The target was the LPS-assembly lipoprotein LptE from Burkholderiales.

Target sequence: MPGRRALMASLLAGAGLGACGFKLRGATELPFSRIALAGFAPHSPLAEELRRTLAHSAEVVASPAQAQVVLFALSDRRERSVVASTTAGQVRELTLRVRLEFKLATPGGRELIAPTELLLSRDMSYTETFALGKEYEEAQLMKAMQTDIVEQLMRRLAHVKGLAG

Starting minibinder sequence: SEEEEERRRLFEQGLRLIRRIRRFIREEIEEIPEEYREFERLSALALLRELEEMVERGELTPELLEALLETLREQRREVRRARRAAQ

Predicted complex (target, then binder):
């Protein structure tokens, strides 16, 4: 039986080398185990991505009574601003924004992160080539900004101080 | 046209739901224990904002309206439970 144990150890060592790089970049360690979310819209794509990301490192609970911290979304907005149009009113340039204002507190109301705004923007041009694909490009830019905001939010959560009261 | 009538009907249904959510916030959420009030208020305001945006953009569908109604019903049940626990 020693040969099977040696083979299993060799396979695990090889797999470990390939996996280590991704693990170092993948999961954000959090100073808490249980978090509740409040103030996100039912169909917020940001909230859905945030829940999935949080689940790698903590339990997302439904009730503040079960939570160590509560993340409050004070604003969760996607915005479009026309930057340039033709004299006929055809849109030629947009600015797209994803805006999250949030705070973090204990269930008892002690503030851990003061109200903070995360705002990203991207410009988008309309061309003849993009006339049929403009909704797809806009969606991709919004998604990229959303993911960046979730990553920034996770970093702030990882550096929270004062939980141990 | 039939499409315009459906849009108008959905718009009016959306406005009625907006009024229901505002009433729910004022009359039910504000009466629960203070420690839960901010949690429930912000959640209901997020529901309200999503609905207001859909109505403003003309993007409300019968399916989305029903989903938002179910979300409101679920939150009202939670708020009523919290209110009873305070008595």
């Amino acid at each position: 039986m020693p040969g099977r144990r040696a083979l299993m150890a060799s396979l695990l060592a090889g797999a470990g080398l390939g996996a280590c790089g991704f693990k170092l970049r993948g999961a954000t360690e959090l100073p808490f185990s249980r978090i509740a979310l409040a103030g996100f819209a039912p169909h917020s794509p940001l909230a859905e991505e945030l829940r999935r990301t949080l689940a790698h490192s903590a339990e997302v609970v439904a009730s503040p009574a079960q939570a160590q911290v509560v993340l409050f979304a004070l604003s969760d907005r996607r915005e479009r601003s026309v930057v340039a149009s033709t004299t006929a009113g055809q849109v030629r340039e947009l600015t797209l924004r994803v805006r999250l204002e949030f705070k973090l507190a204990t269930p008892g109301g002690r503030e851990l992160i003061a109200p903070t705004e995360l705002l990203l923007s991207r410009d988008m041009s309309y061309t003849e080539t993009f006339a049929l694909g403009k909704e797809y490009e806009e969606a991709q830019l919004m998604k990229a900004m959303q993911t960046d905001i979730v990553e920034q939010l996770m970093r702030r959560l990882a550096h929270v101080k004062g939980l141990a009261g | 046209s039939e499409e315009e009538e459906e849009r108008r009907r959905l718009f009016e249904q959306g406005l009625r739901l907006i009024r229901r959510i505002r009433r729910f916030i004022r009359e039910e959420i504000e009466e629960i224990p203070e420690e839960y009030r901010e949690f429930e208020r912000l959640s209901a305001l997020a529901l309200l904002r999503e609905l207001e945006e859909m109505v403003e953009r003309g993007e409300l569908t019968p399916e989305l309206l029903e989903a938002l109604l179910e979300t409101l019903r679920e939150q009202r049940r939670e708020v009523r439970r919290a209110r009873r626990a305070a008595q």

All structures were computed, and every statement about binding rests on prediction rather than measurement.

## Variant 1: binder positions 36 and 39

Tyrosine 36 was changed to phenylalanine and phenylalanine 39 to valine, both in helix 2. Tyr36 had grazed target Pro64 and Ala65, while Phe39 had packed against target Leu37, Ala38, Pro64 and Val70. The pair was predicted to impair binding severely, and the starting design remained the current lead. No reliable complex emerged, possibly because valine could not fill that hydrophobic patch.

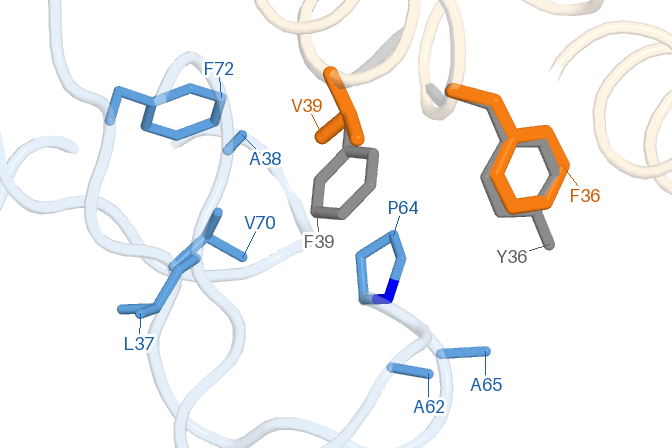
Phenylalanine 39 to valine and tyrosine 36 to phenylalanine, overlaid on the earlier pose near target Leu37, Pro64 and Val70 (old side chains gray, new orange, target blue). Only one of the repeated predictions is pictured each time, with dashes for its possible hydrogen bonds; the text counts only contacts that most of the models share.

## Variant 2: binder positions 35 and 81

This variant changed glutamate 35 to phenylalanine in helix 2 and arginine 81 to glutamate in helix 3. Glu35 had only brushed target Pro107, and Arg81 had no persistent target contact. The result was computed to be strongly favorable and became the current lead.

Phe35 lay against target Pro64, Ala65, Pro107 and Gly108, while Glu81 stayed off the interface. Binder Tyr36 also gained packing on target Ala65, and binder Glu50 on target Pro42. An aromatic ring plausibly suited the proline-rich surface better than a carboxylate, although neither change was tested alone.

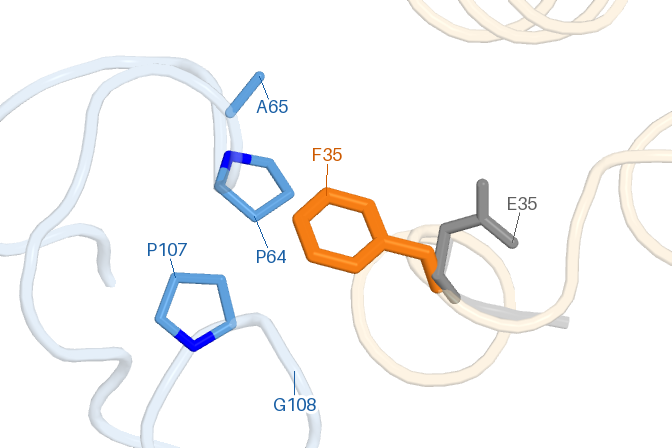
Glutamate 35 to phenylalanine, with target Pro64, Ala65, Pro107 and Gly108.

## Variant 3: binder position 67

Alanine 67, in light contact with target His43 from helix 3, was changed to valine. This was predicted to impair binding and was not kept. Valine packed against the histidine, so added nonpolar contact there appeared insufficient to help.

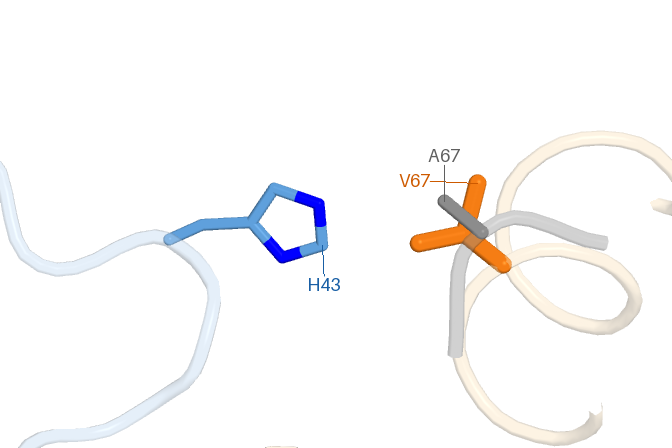
Alanine 67 to valine, beside target His43.

## Variant 4: binder position 46

Alanine 46, which rested on target Gly39 and Phe40 from helix 2, was changed to isoleucine. The change was computed to be highly unfavorable and was discarded. No dependable pose was found, suggesting that a branched side chain crowded the helix's close approach to this loop.

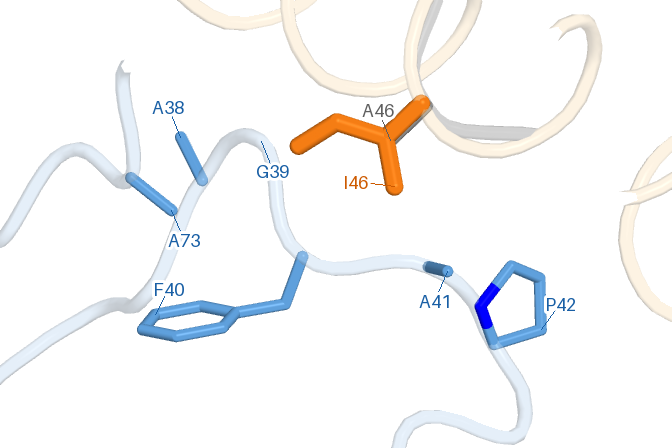
Alanine 46 to isoleucine, overlaid on the earlier pose near target Gly39 and Phe40.

## Variant 5: binder positions 46 and 67

Alanine 46, against target Gly39 and Phe40, and alanine 67, near target His43, were each changed to arginine. Together they were predicted to impair binding sharply, and neither was retained. The binder had no convincing placement. Bulk at position 46 may have been enough to cause this.

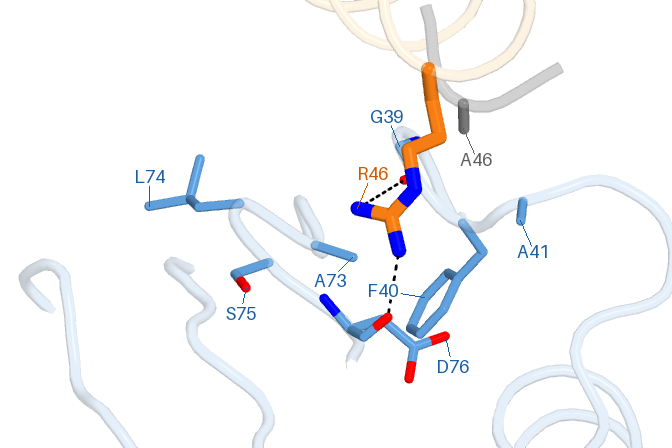
Alanine 46 to arginine, near target Gly39, Phe40 and Ala41.

## Variant 6: binder positions 39 and 50

The changes were phenylalanine 39 to tyrosine and glutamate 50 to valine, both in helix 2. Phe39 had contacted target Ala36, Leu37, Ala38, Pro64 and Val70. Glu50 had packed along target Ala41, Pro42 and His43, hydrogen bonding to the histidine's backbone and side chain. The pair was computed to be very unfavorable and was dropped. No reliable complex formed in the model. A buried hydroxyl, lost hydrogen bonds or both could have been responsible.

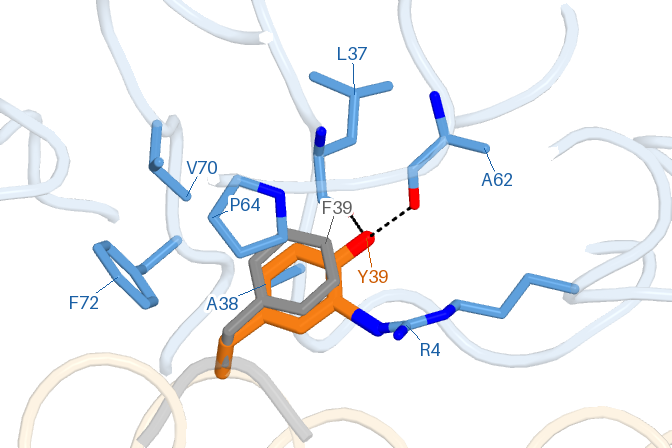
Phenylalanine 39 to tyrosine, near target Leu37, Ala38, Pro64 and Val70.

## Variant 7: binder position 42

Leucine 42, lying against target Phe72 from helix 2, was changed to glutamine. Binding was predicted to be impaired, so leucine stayed. Glutamine still reached Phe72, but binder Ser43 lost its hydrogen bond to the backbone of target Gly39. A polar amide was probably a poorer partner for the aromatic ring.

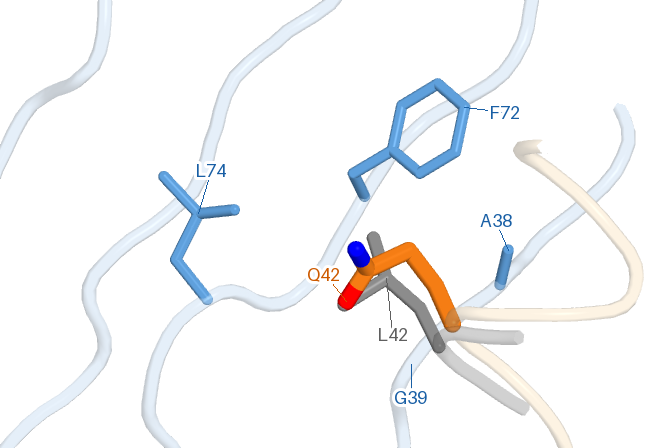
Leucine 42 to glutamine, near target Ala38, Gly39 and Phe72.

## Variant 8: binder positions 42 and 71

This variant combined leucine 42 to alanine with threonine 71 to alanine, the latter in helix 3. Leu42 had packed on target Phe72, and Thr71 had skimmed target Pro42. Predicted binding was essentially unchanged, and the current lead stood.

Ala42 contacted target Ala38 and Phe72, while Ala71 made no lasting contact. Binder Phe35 lost target Gly108, and binder Ser43 lost its hydrogen bond. A small nonpolar residue seemed adequate at position 42.

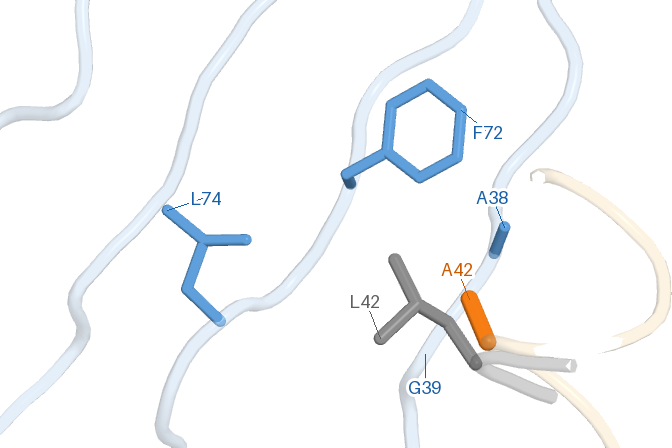
Leucine 42 to alanine, near target Ala38 and Phe72.

## Variant 9: binder positions 36 and 38

In helix 2, tyrosine 36 was changed to tryptophan and glutamate 38 to arginine. Tyr36 had rested on target Pro64 and Ala65. Glu38 had packed against target Phe72 and formed a salt bridge with target Lys103. The combination was predicted to impair binding greatly and was rejected. The pose became uncertain, perhaps because arginine repelled the lysine, though the larger ring may also have interfered.

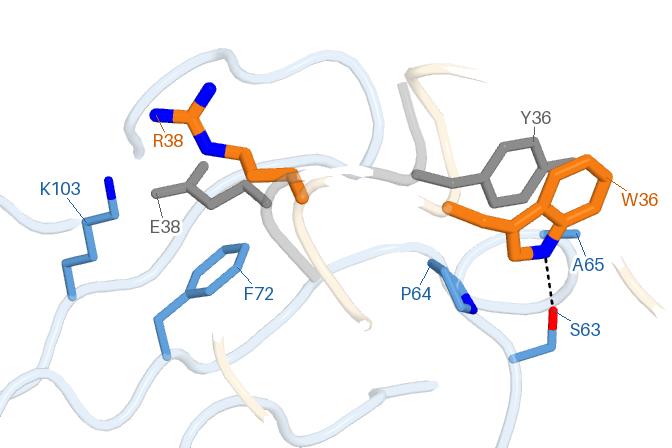
Tyrosine 36 to tryptophan and glutamate 38 to arginine, near target Pro64, Ala65, Phe72 and Lys103.

## Variant 10: binder position 47

Leucine 47, packed against target Pro42 from helix 2, was changed to valine. The change was computed to be about neutral and was not adopted. Valine kept the proline contact, which apparently did not need leucine's length. Binder Ser43 again lost its hydrogen bond.

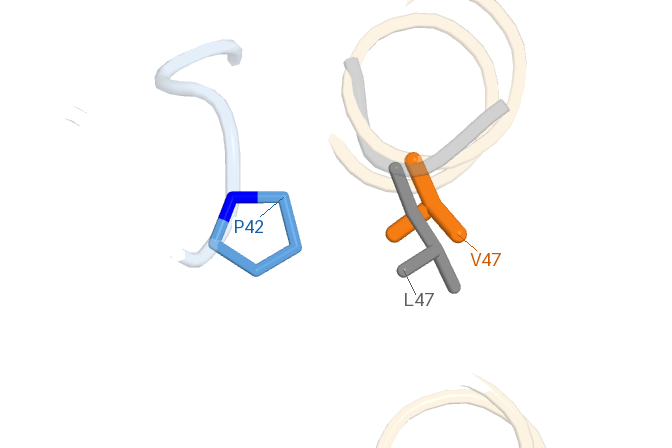
Leucine 47 to valine, beside target Pro42.

## Variant 11: binder position 49

Arginine 49 in helix 2, in marginal contact with target Gly39, was changed to isoleucine. A large impairment of binding was predicted, and arginine was retained. Isoleucine made no stable target contact, and binder Ser43 lost its hydrogen bond. Because neutral variants had also lost that bond, the contacts did not explain the result.

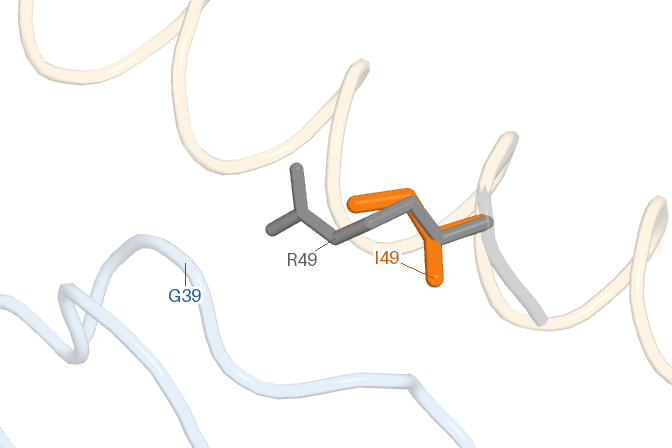
Arginine 49 to isoleucine, near target Gly39.

## Variant 12: binder positions 46 and 67

Alanine 46 was changed to methionine and alanine 67 to threonine. The former had packed on target Gly39 and Phe40, and the latter had grazed target His43. This pair was computed to be strongly unfavorable and was set aside. As with isoleucine and arginine at position 46, no credible pose emerged, consistent with limited room there.

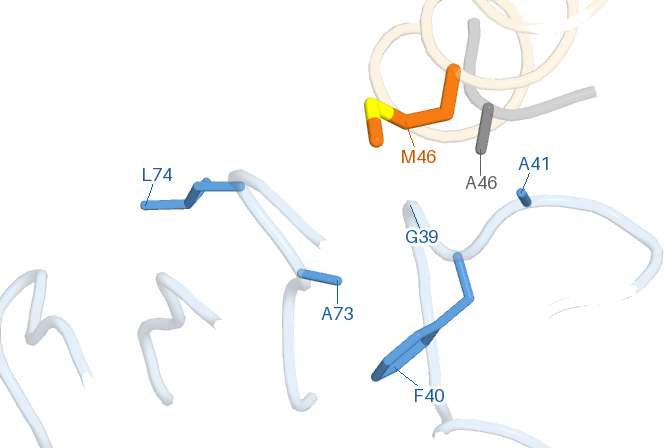
Alanine 46 to methionine, near target Gly39, Phe40 and Ala41.

## Variant 13: binder position 50

Glutamate 50, which lined target Ala41 to His43 and hydrogen bonded to the histidine, was changed to alanine. This was predicted to impair binding severely and was not kept. Alanine only brushed target Ala41 and Pro42 and made neither hydrogen bond, implying that the glutamate anchored the binder to this loop.

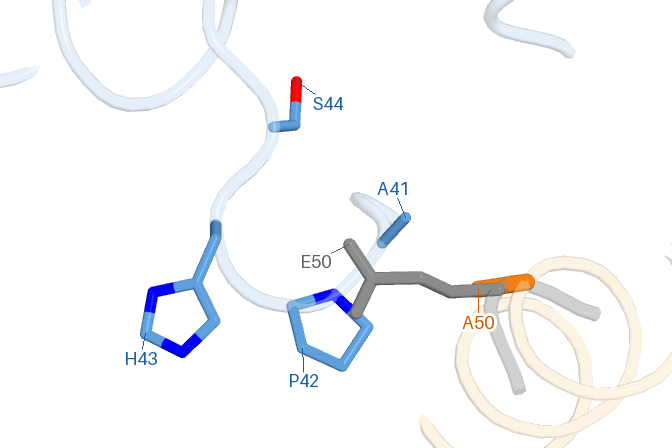
Glutamate 50 to alanine, beside target Ala41, Pro42 and His43.

## Variant 14: binder positions 42 and 49

The changes were leucine 42 to threonine and arginine 49 to histidine. Leu42 had contacted target Phe72, and Arg49 had lightly touched target Gly39. The variant was computed to be unfavorable, leaving the current lead in place. Thr42 packed against target Ala38, Gly39 and Phe72, while His49 had no persistent contact. Either polarity at position 42 or removal of the arginine could have been the cause.

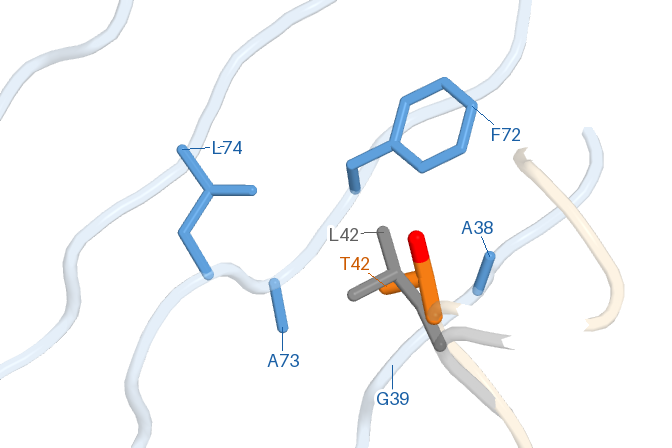
Leucine 42 to threonine, near target Ala38, Gly39 and Phe72.

## Variant 15: binder positions 47 and 50

Leucine 47, against target Pro42, was changed to phenylalanine, and glutamate 50, bonded to target His43, to valine. Binding was predicted to be greatly impaired, and both changes were discarded. Phe47 kept the proline contact, but Val50 reached only target Ala41, and binder Phe35 lost target Gly108. Given the alanine result at position 50, losing the glutamate was the likelier cause.

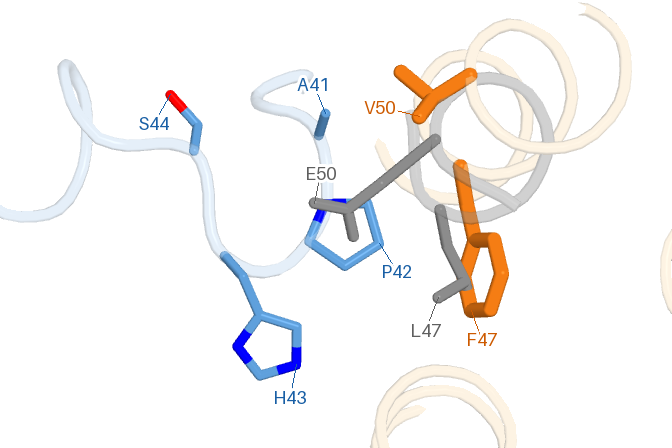
Glutamate 50 to valine and leucine 47 to phenylalanine, beside target Ala41, Pro42 and His43.

## Variant 16: binder position 67

Alanine 67, at the edge of target His43, was changed to serine. The change was predicted to improve binding, and this variant became the current lead. Serine hydrogen bonded to the histidine, which probably favored a small polar partner over valine's nonpolar bulk.

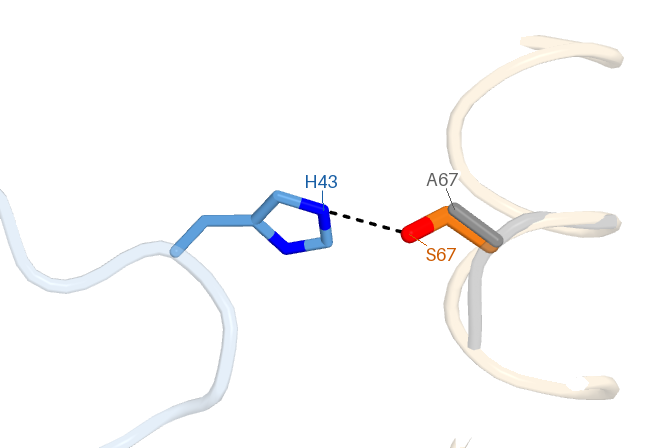
Alanine 67 to serine, beside target His43.

## Variant 17: binder positions 42 and 43

In helix 2, leucine 42 was changed to alanine and serine 43 to asparagine. Leu42 had packed on target Phe72, and Ser43 had hydrogen bonded to the backbone of target Gly39. The pair was computed to be favorable and was carried forward.

Ala42 contacted target Ala38 and Phe72, while Asn43 kept the backbone bond and added packing on Ala38. That bond had been lost in the earlier Ala42 variant, so asparagine's longer reach may have complemented the smaller neighbor, although it was not tested alone.

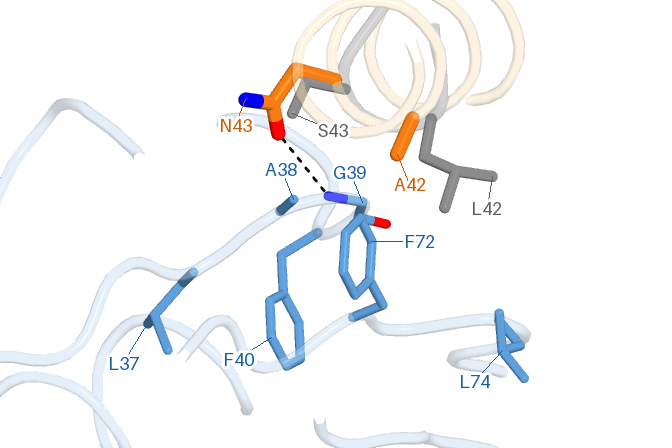
Serine 43 to asparagine and leucine 42 to alanine, near target Ala38, Gly39 and Phe72.

## Final design and target preferences

Variant 17 was the best overall, carrying Phe35, Ala42, Asn43, Ser67 and Glu81. It had a confidently modelled interface and was predicted to bind far better than the starting design.

Final sequence: SEEEEERRRLFEQGLRLIRRIRRFIREEIEEIPEFYREFERANALALLRELEEMVERGELTPELLESLLETLREQRREVREARRAAQ

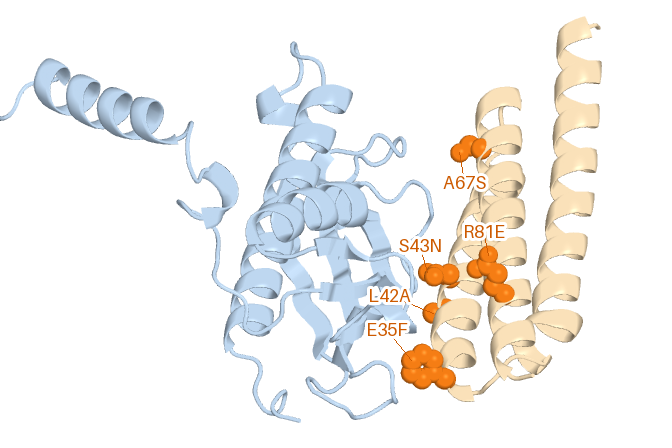
The final complex, with the target pale blue, the binder pale orange and side chains differing from the start as orange spheres.

The predictions favored an interface carried mainly by binder helix 2. At one end, the preferred design placed aromatic residues at binder positions 35, 36 and 39 around target Pro64, with Phe39 also covering target Ala36 to Ala38 and Val70. Binder Glu38 complemented target Lys103. Support for these residues came from paired changes only.

In the middle, the predictions favored a nonpolar residue at binder position 42 against target Phe72, a hydrogen-bonding side chain at 43 for the target Gly39 backbone, and alanine at 46. At the other end, leucine or valine at binder position 47 suited target Pro42, while binder Glu50 and Ser67 supplied hydrogen bonds to target His43.

The predictions argued against enlarging binder position 46, removing Glu50, or placing glutamine at 42 or valine at 67. With less certainty, they disfavored replacing binder Phe39 or reversing the charge at 38. They also favored keeping binder Arg49, despite its sparse contacts.